The starting design is a nanobody that sits with its CDR3 loop along a strand of the target, a DUF4397 domain-containing protein from Flavobacteriaceae. All structures and binding outcomes here are computed predictions, not laboratory measurements.

Target: MKTKIMNKFINGFLIAASALALLSCDNNNIDPFGSAKLKVVNAAPNSGSQRFALANIPYISDLDFLDSSVSYLTVSSGNDLIAQYRDENDNDKYAEAKFNLDDDQNYTVYLTGESRDEAAVRLYQDNLSAPASGKAKIKFIHLSGGAPSSLTFSDDKGTVLTSNLERYNQSGYTEINAGSLTIQVNGAGQSQILATLESEEFTAGKIYTVYLIGSTSSTLSIHTITHN

Starting nanobody: QVQLVQSGGGLVQAGGSLRLSCAASVRDFKGNYSGWYRQAPGKQRELVADINKSDKKDYADSGKGRFTISRDNAKNTVYLQMNRLKPEDTAVYYCHALPTKKGSPAAWGQGTQVTVSS

Computed backbone of the complex, before any changes:
């Protein structure tokens, strides 16, 4: 699994007089004075029931495919924190990855892949600033190994919502009118509709992620997360 | 208001036994994932034993064969039986529980000191 880790918080020397001691603690994962907000998602078909832990502390149990934490969890911020999904059935590690979580930031973490061998843990930063009055805002994430590497998401009337979304990247945010929307995905520059999210309701003031999963061209599906 | 209330602990000679208890005051934690952690001075908090919703148990190597986690769902209580205690087991022990409602925060007990003298 290859997730880029933002390096901007190596500057974890928040207390100058004890910087060496805090550097030792920070290099071992946890900032004792910082916190972040984390939403946890199981987007992995066939993964069974999962328990999520960050820095060896469990936060969510019994997380089935398409389940998520209801709200953001308050977790420790820090560097090289291990985010781990563990299979509740056999109690074995399912997938893990290391991430830096910045103080006072919001993130969503996803378990992806259609089997244990393909499983990966992927983290994305969220922006929870409110959309304009009467609007929802959405971003897109390409979480599919089986779709084309570059995607276009559109509504069923042909309005492009995001384009050239590369595999395992997220888009910027797009504001849309509140109401029902059908979302379709194509490979960039291609006309074949690969998957459709029918008549999804988007509520004014709400913030959403729309993501595509599927390890083969025949298993593609679009799903949503509500962040607020 | 304390959601997890610990009891047990104290001072014991090496080779002795202690039983720690952790009672949840609300049913939101009943029968779900729970675990025991410990923290010795100058060390990070570490897992000792845990039990999941299906009663599957796991133990850290340091206590495997000596420690037993169990629970009584009727009393909403999780236990840690510690036998053949060693001075290296000296630490503050904490219980930890996850609520059945996925958005609710995890809970920690208040901690109990276990001191094992040589």
């Amino acid at each position: 699994m290859k997730t880029k880790i933002m390096n901007k918080f190596i500057n974890g020397f928040l207390i100058a007089a004890s910087a060496l001691a805090l550097l030792s603690c920070d290099n071992n994962n946890i900032d004792p004075f910082g916190s972040a907000k984390l939403k946890v998602v199981n987007a992995a078909p066939n993964s069974g029931s999962q328990r999520f832990a960050l820095a060896n502390i469990p936060y969510i149990s019994d997380l089935d495919f398409l389940d998520s934490s209801v709200s953001y969890l308050t977790v420790s911020s820090g560097n090289d924190l291990i985010a781990q999904y563990r299979d509740e059935n056999d109690n074995d590690k399912y997938a893990e990855a290391k991430f830096n979580l910045d103080d006072d930031q919001n993130y969503t973490v996803y378990l992806t892949g259609e089997s244990r061998d393909e499983a990966a843990v992927r983290l994305y930063q969220d922006n929870l600033s409110a959309p304009a009055s009467g609007k929802a805002k959405i971003k897109f994430i390409h979480l599919s190994g089986g779709a084309p590497s570059s995607l276009t998401f559109s509504d069923d009337k042909g309005t492009v919502l995001t384009s050239n979304l590369e595999r395992y990247n997220q888009s910027g945010y797009t504001e849309i009118n509140a109401g029902s929307l059908t979302i379709q995905v194509n490979g960039a520059g291609q006309s074949q509709i690969l998957a459709t999210l029918e008549s999804e309701e988007f509520t004014a003031g709400k913030i959403y992620t729309v993501y595509l999963i599927g390890s083969t061209s025949s298993t593609l599906s679009i799903h949503t997360i509500t962040h607020n | 208001q304390v959601q997890l209330v610990q009891s047990g602990g104290g001072l014991v000679q090496a080779g002795g036994s202690l039983r720690l208890s952790c009672a949840a005051s609300v049913r939101d934690f009943k029968g779900n994932y729970s675990g025991w952690y410990r923290q010795a001075p100058g060390k990070q908090r570490e897992l000792v034993a845990d039990i999941n919703k299906s009663d599957k148990k796991d133990y850290a190597d340091s206590g495997k064969g000596r420690f037993t986690i169990s629970r009584d769902n009727a009393k909403n209580t999780v236990y840690l039986q510690m036998n053949r205690l060693k001075p290296e087991d000296t630490a503050v022990y904490y219980c930890h529980a996850l609520p059945t409602k996925k958005g609710s925060p995890a809970a920690w007990g208040q901690g109990t000191q276990v001191t094992v003298s040589s």

Numbering is sequential along each chain, rather than by an antibody scheme. Binder Leu98 lies against the target strand from Pro58 to Ser61, flanked by Tyr33, His96 and Trp108. Binder Lys53 and Lys102 form salt bridges with target Asp62 and Asp67, respectively. Each candidate is made from the template, the best design so far, and compared with it.

## Candidate 1: Tyr33→Arg, Asp58→Leu

In CDR1, Tyr33 packs against target Arg51 and Pro58, while Asp58 in CDR2 grazes target Asn91. For this pair of mutations, predicted binding is lower.

The pose shifts, and binder His96 loses target Pro58. Leu58 meets target Asp90 and Asn91. Arg33 gains a salt bridge with target Glu88 but sits beside target Arg51, where like charges may repel.

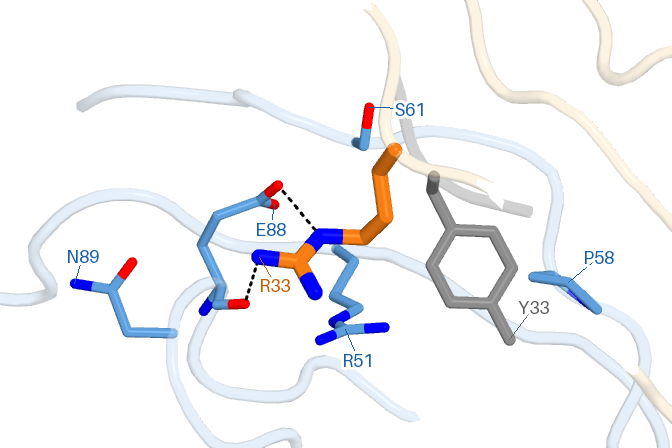
Tyr33→Arg near target Arg51, Pro58 and Glu88, with the old side chain gray, the new one orange and target residues blue. Here and below, any dashes link polar atoms that lie close in one sampled model; some don't hold up in repeat predictions, and the text doesn't count them.

## Candidate 2: Lys53→Phe

Lys53 in CDR2 pairs with target Asp62. Set against the template, the variant's predicted binding is inferior.

Phe53 rests on target Glu88 in a shifted pose. A neutral ring probably cannot repay the lost salt bridge on this acidic surface.

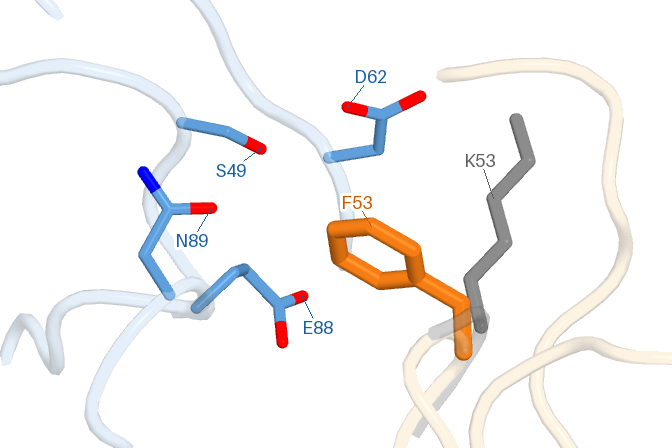
Lys53→Phe with target Asp62 and Glu88.

## Candidate 3: Asn32→Glu, Asp50→Phe, Leu98→Phe, Gly103→Ala

Asn32 hydrogen-bonds to target Ser61, and Asp50 brushes target Arg51 and Asn91. Leu98 covers the strand, and the Gly103 backbone bonds to target Ser71. This variant is predicted to be a far weaker binder.

No reliable arrangement emerges, so no single mutation can be blamed.

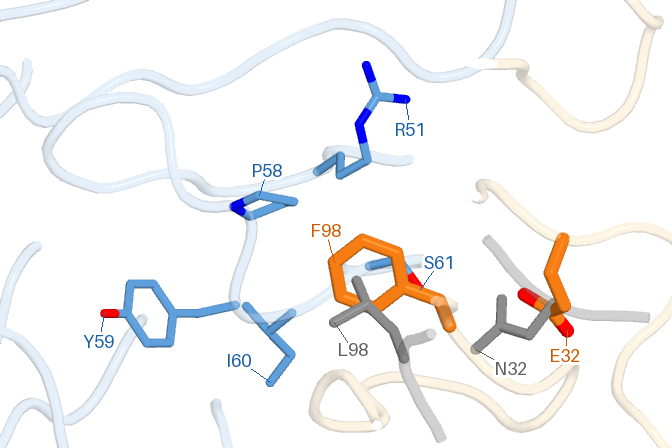
Leu98→Phe and Asn32→Glu with target Arg51 and Pro58 to Ser61.

## Candidate 4: Asn52→Asp, Lys56→Arg

In CDR2, Asn52 bonds to the backbone of target Glu88, and Lys56 only skims target Asn89. In predicted binding, the variant is improved, and it becomes the template.

Arg56 packs on target Asn91, Asp52 lightly touches target Arg51 and Asn91, and binder Lys53 gains a salt bridge with target Glu88. Better charge matching may explain the gain, though neither mutation is tested alone.

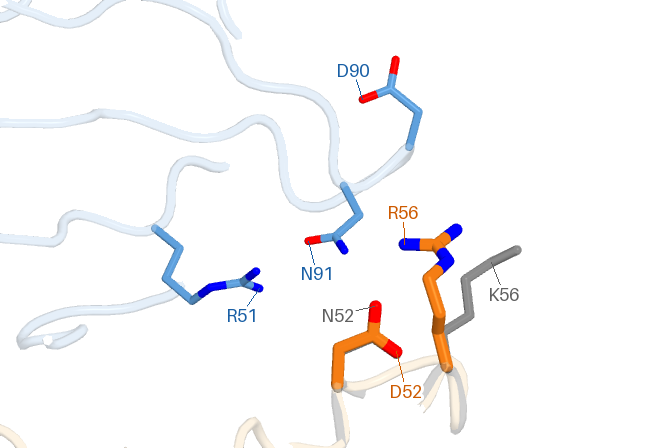
Lys56→Arg and Asn52→Asp near target Arg51, Asp90 and Asn91, with the old binder laid onto the new pose.

## Candidate 5: Gly103→Lys

In this template, Gly103 of CDR3 makes a backbone hydrogen bond with target Val70. The mutation is expected to weaken the complex.

The pose moves, and Lys103 lies against target Asp67 without the Val70 bond. With these neighbours, the loop may accommodate a side chain poorly.

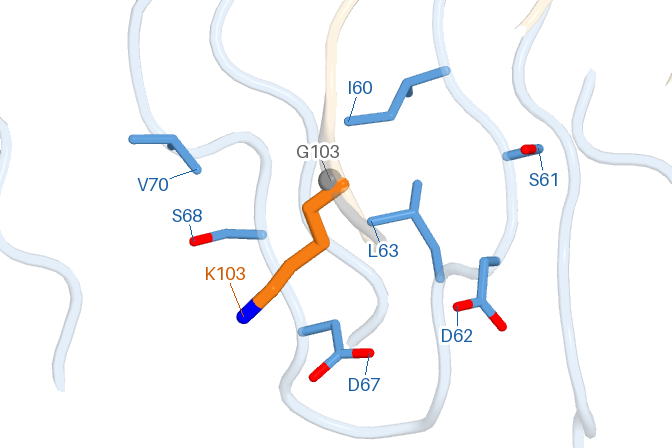
Gly103→Lys near target Asp67 and Val70, with the old binder laid onto the new pose.

## Candidate 6: Tyr33→Gln, Lys102→His, Gly103→Ser, Ser104→Thr

Tyr33 contacts target Arg51 and Pro58, and Lys102 pairs with target Asp64 and Asp67. Gly103 bonds to target Val70, which Ser104 grazes. For this combination, predicted binding is much lower.

The nanobody finds no convincing placement. Losing both an aromatic ring and a positive charge is a plausible cause.

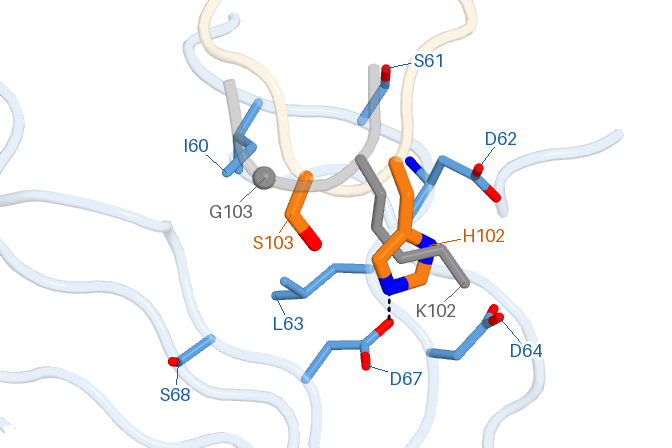
Gly103→Ser and Lys102→His near target Asp62, Asp64 and Asp67.

## Candidate 7: Ser104→Gly

Ser104 in CDR3 makes only glancing contact with target Tyr59, Ile60 and Val70. Modelled binding is about the same as the template's, and the template stays.

Gly104 skims the same residues, suggesting that the serine side chain contributes little in this pose.

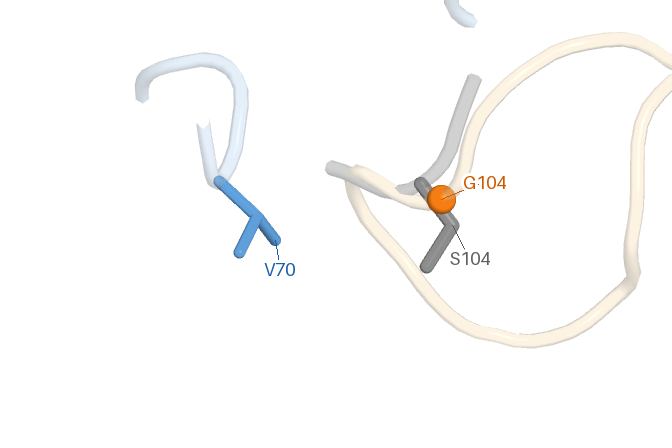
Ser104→Gly beside target Val70.

## Candidate 8: Asp52→Phe, Lys53→His, Lys102→Glu, Gly103→Asn

Asp52 lies lightly against target Arg51 and Asn91, and Gly103 bonds to target Val70. Lys53 pairs with target Asp62 and Glu88, and Lys102 with target Asp64 and Asp67. The variant is a far weaker binder in the prediction.

No dependable pose results. Removing both lysines and placing glutamate near target aspartates probably spoils the charge match.

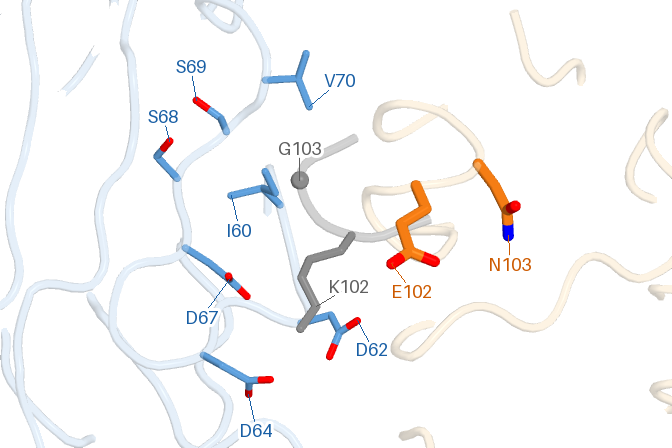
Lys102→Glu and Gly103→Asn near target Asp64, Asp67 and Val70.

## Candidate 9: Leu98→Phe

Leu98 in CDR3 touches target Arg51, Pro58, Tyr59 and Ser61. Predicted binding is improved, and this variant becomes the template.

Phe98 keeps those contacts and adds target Ile60. As the pose shifts, binder Tyr37 engages target Asn56 and Pro58, while binder Lys53 releases target Asp62. The broader ring likely covers the strand better. Candidate 3 also carries this mutation, so a failed combination can hide a useful change.

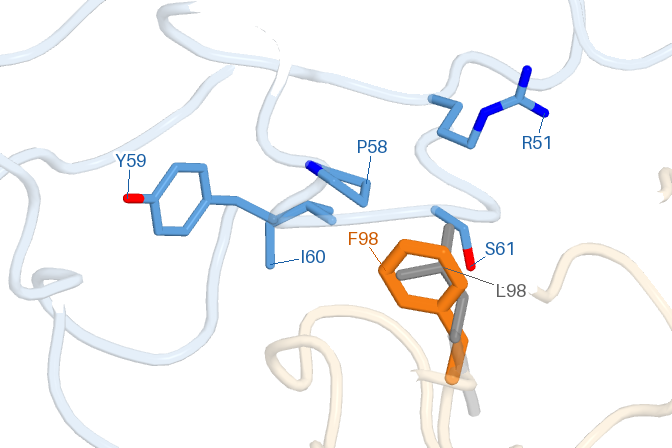
Leu98→Phe with target Arg51 and Pro58 to Ser61, with the old binder laid onto the new pose.

## Candidate 10: Gly103→Leu, Ser104→Gly

Gly103 holds its backbone bond to target Val70, and Ser104 brushes target Tyr59, Ile60 and Val70. Together, the mutations are expected to weaken the complex greatly.

Leu103 bonds through its backbone to target Ser61 and packs on target Leu63 and Asp67. In the shifted pose, binder Lys102 loses target Asp62 and binder Pro105 leaves target Leu73, losses that may outweigh the new packing.

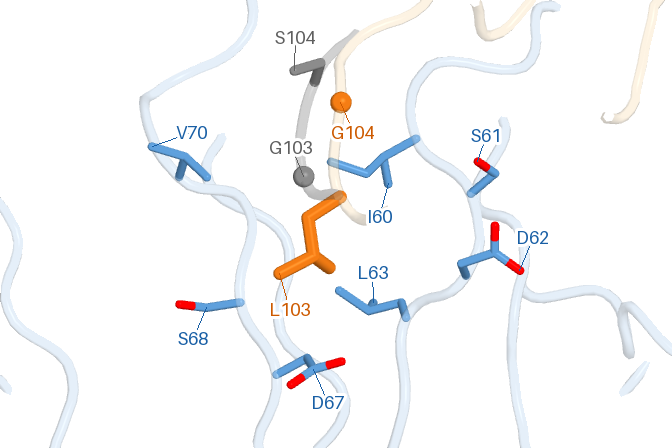
Gly103→Leu and Ser104→Gly near target Ser61, Leu63, Asp67 and Val70.

## Candidate 11: Tyr33→Phe, Ser34→Ala, Asp55→Gly, Arg56→Lys

Tyr33 sits on target Arg51 and Pro58, while Arg56 bonds to the backbone of target Asn89 and packs on target Asp90. Ser34 and Asp55 have no lasting target contact. For this set, computed binding is much lower.

The pose changes, Phe33 trades target Pro58 for Asn91, and Lys56 scarcely reaches target Asp90. Binder Lys102 also loses target Asp62. A looser hold on the target's Asn89 loop may contribute.

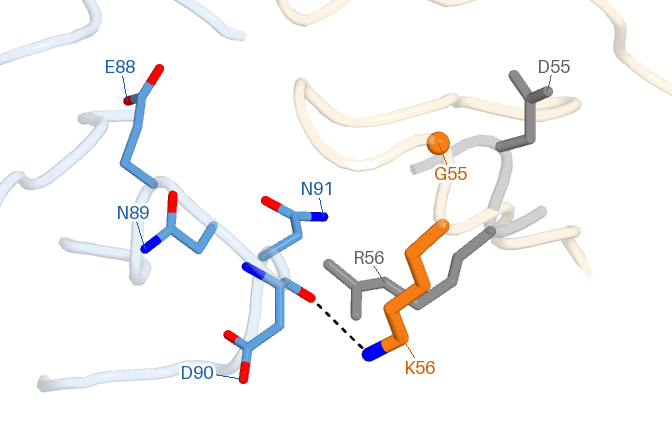
Arg56→Lys and Asp55→Gly beside target Glu88 to Asn91.

## Candidate 12: Phe98→Tyr

Phe98 spans target Arg51 and Pro58 to Ser61. Against the template, the variant's modelled binding is inferior.

Tyr98 retains only target Ile60 and Ser61 as the pose shifts. Since leucine and phenylalanine both cover more of this patch, the added hydroxyl probably fits poorly.

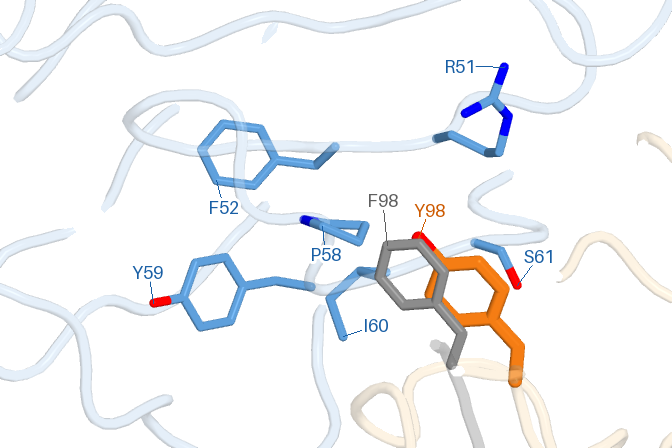
Phe98→Tyr with target Arg51, Phe52 and Pro58 to Ser61.

## Candidate 13: Tyr33→Phe, Asp52→Tyr, Lys53→Tyr, Ala106→Phe

Tyr33 touches target Arg51 and Pro58, Asp52 target Asn91, and Lys53 target Glu88. Ala106 pairs backbone to backbone with target Tyr59. The variant is predicted to be a far weaker binder.

Its placement is too uncertain to interpret, though crowding by the added rings is possible.

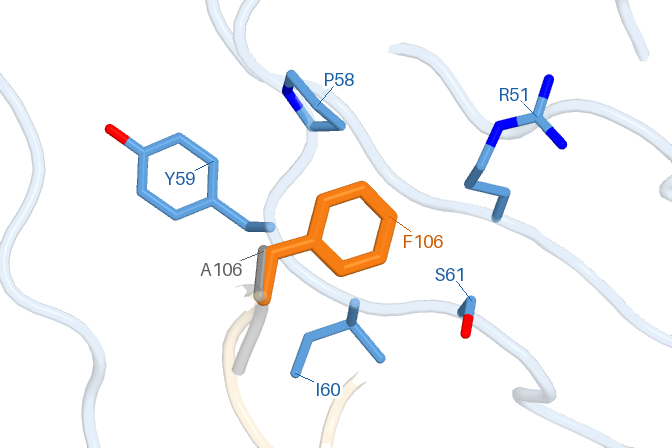
Ala106→Phe near target Pro58, Tyr59 and Ile60, with the variant laid onto the earlier design's pose.

## Candidate 14: Tyr33→Glu, Arg56→Ser

Tyr33 packs on target Arg51 and Pro58, and Arg56 holds target Asn89 and Asp90. Predicted binding is severely impaired.

Glu33 forms a salt bridge with target Arg51, but the pose shifts, Ser56 keeps no stable contact, and binder Phe98 leaves target Arg51. The new charge pair apparently cannot make up for these losses.

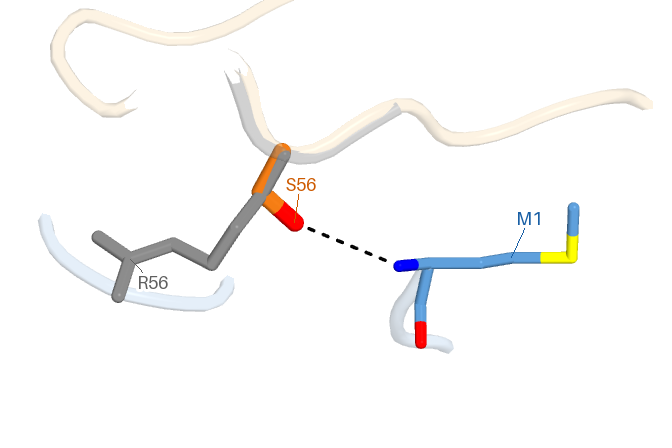
Arg56→Ser and target Met1, with the old binder laid onto the new pose.

## Candidate 15: Gly31→Ile, Tyr33→Phe, Gly103→Lys, Pro105→Ile

Gly31 has no consistent target contact, and Tyr33 rests on target Arg51 and Pro58. Gly103 bonds to target Val70, and Pro105 packs on target Leu73. These mutations are expected to strengthen the complex, and the variant becomes the template.

Ile31 stays clear of the target, and Phe33 keeps target Arg51. In the shifted pose, Lys103 makes backbone bonds with target Ser61 and Asp62 and packs on target Leu63 and Asp67. Binder Ser104 bonds to target Ser61, and Ile105 packs on target Ile60.

CDR3 now seems to pair more fully with the strand. Replacing proline may permit this, which would explain why Lys103 fares differently in candidate 5, but the template also differs and no mutation is isolated.

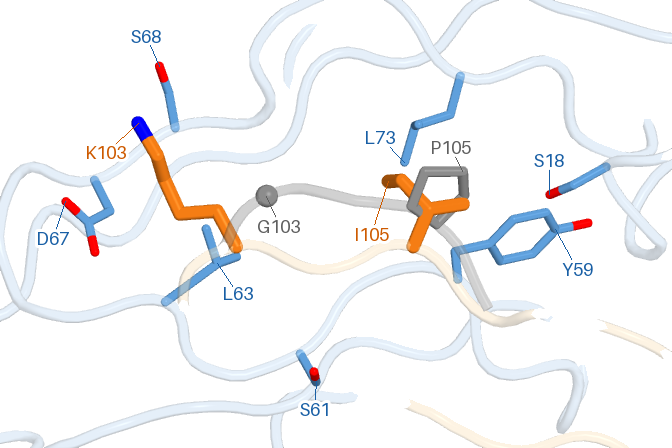
Gly103→Lys and Pro105→Ile near target Ser61, Leu63, Asp67 and Leu73, with the old binder laid onto the new pose.

## What the target wants

Candidate 15 is the best design overall, with a confidently modelled interface and far better predicted binding than the start. It carries Gly31→Ile, Tyr33→Phe, Asn52→Asp, Lys56→Arg, Leu98→Phe, Gly103→Lys and Pro105→Ile.

Final nanobody: QVQLVQSGGGLVQAGGSLRLSCAASVRDFKINFSGWYRQAPGKQRELVADIDKSDRKDYADSGKGRFTISRDNAKNTVYLQMNRLKPEDTAVYYCHAFPTKKKSIAAWGQGTQVTVSS

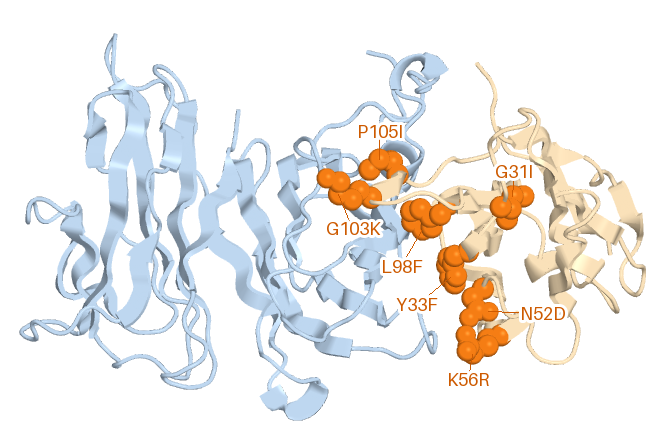
The final complex, with the target pale blue, the binder pale orange and side chains that differ from the start as orange spheres.

The predictions favor a binder that covers the target strand from Pro58 to Ser61 with phenylalanine at position 98, supported by Tyr37, His96, Trp108 and a nonpolar Ile105. Binder positions 103, 104 and 106 add backbone hydrogen bonds along the strand. Around this core, the favored designs keep an aromatic ring at 33 against target Arg51, Asp52 and Arg56 at the target's Asn89 to Asn91 loop, and lysines at 53 and 102 facing acidic residues.

The predictions disfavor tyrosine at 98 and phenylalanine at 53. On the evidence of combined mutations only, they also disfavor a charge at 33, bulky rings at 52, and giving up Arg56 or Lys102. A side chain at 103 is favored only in combination with other changes, so it is best designed together with its neighbours.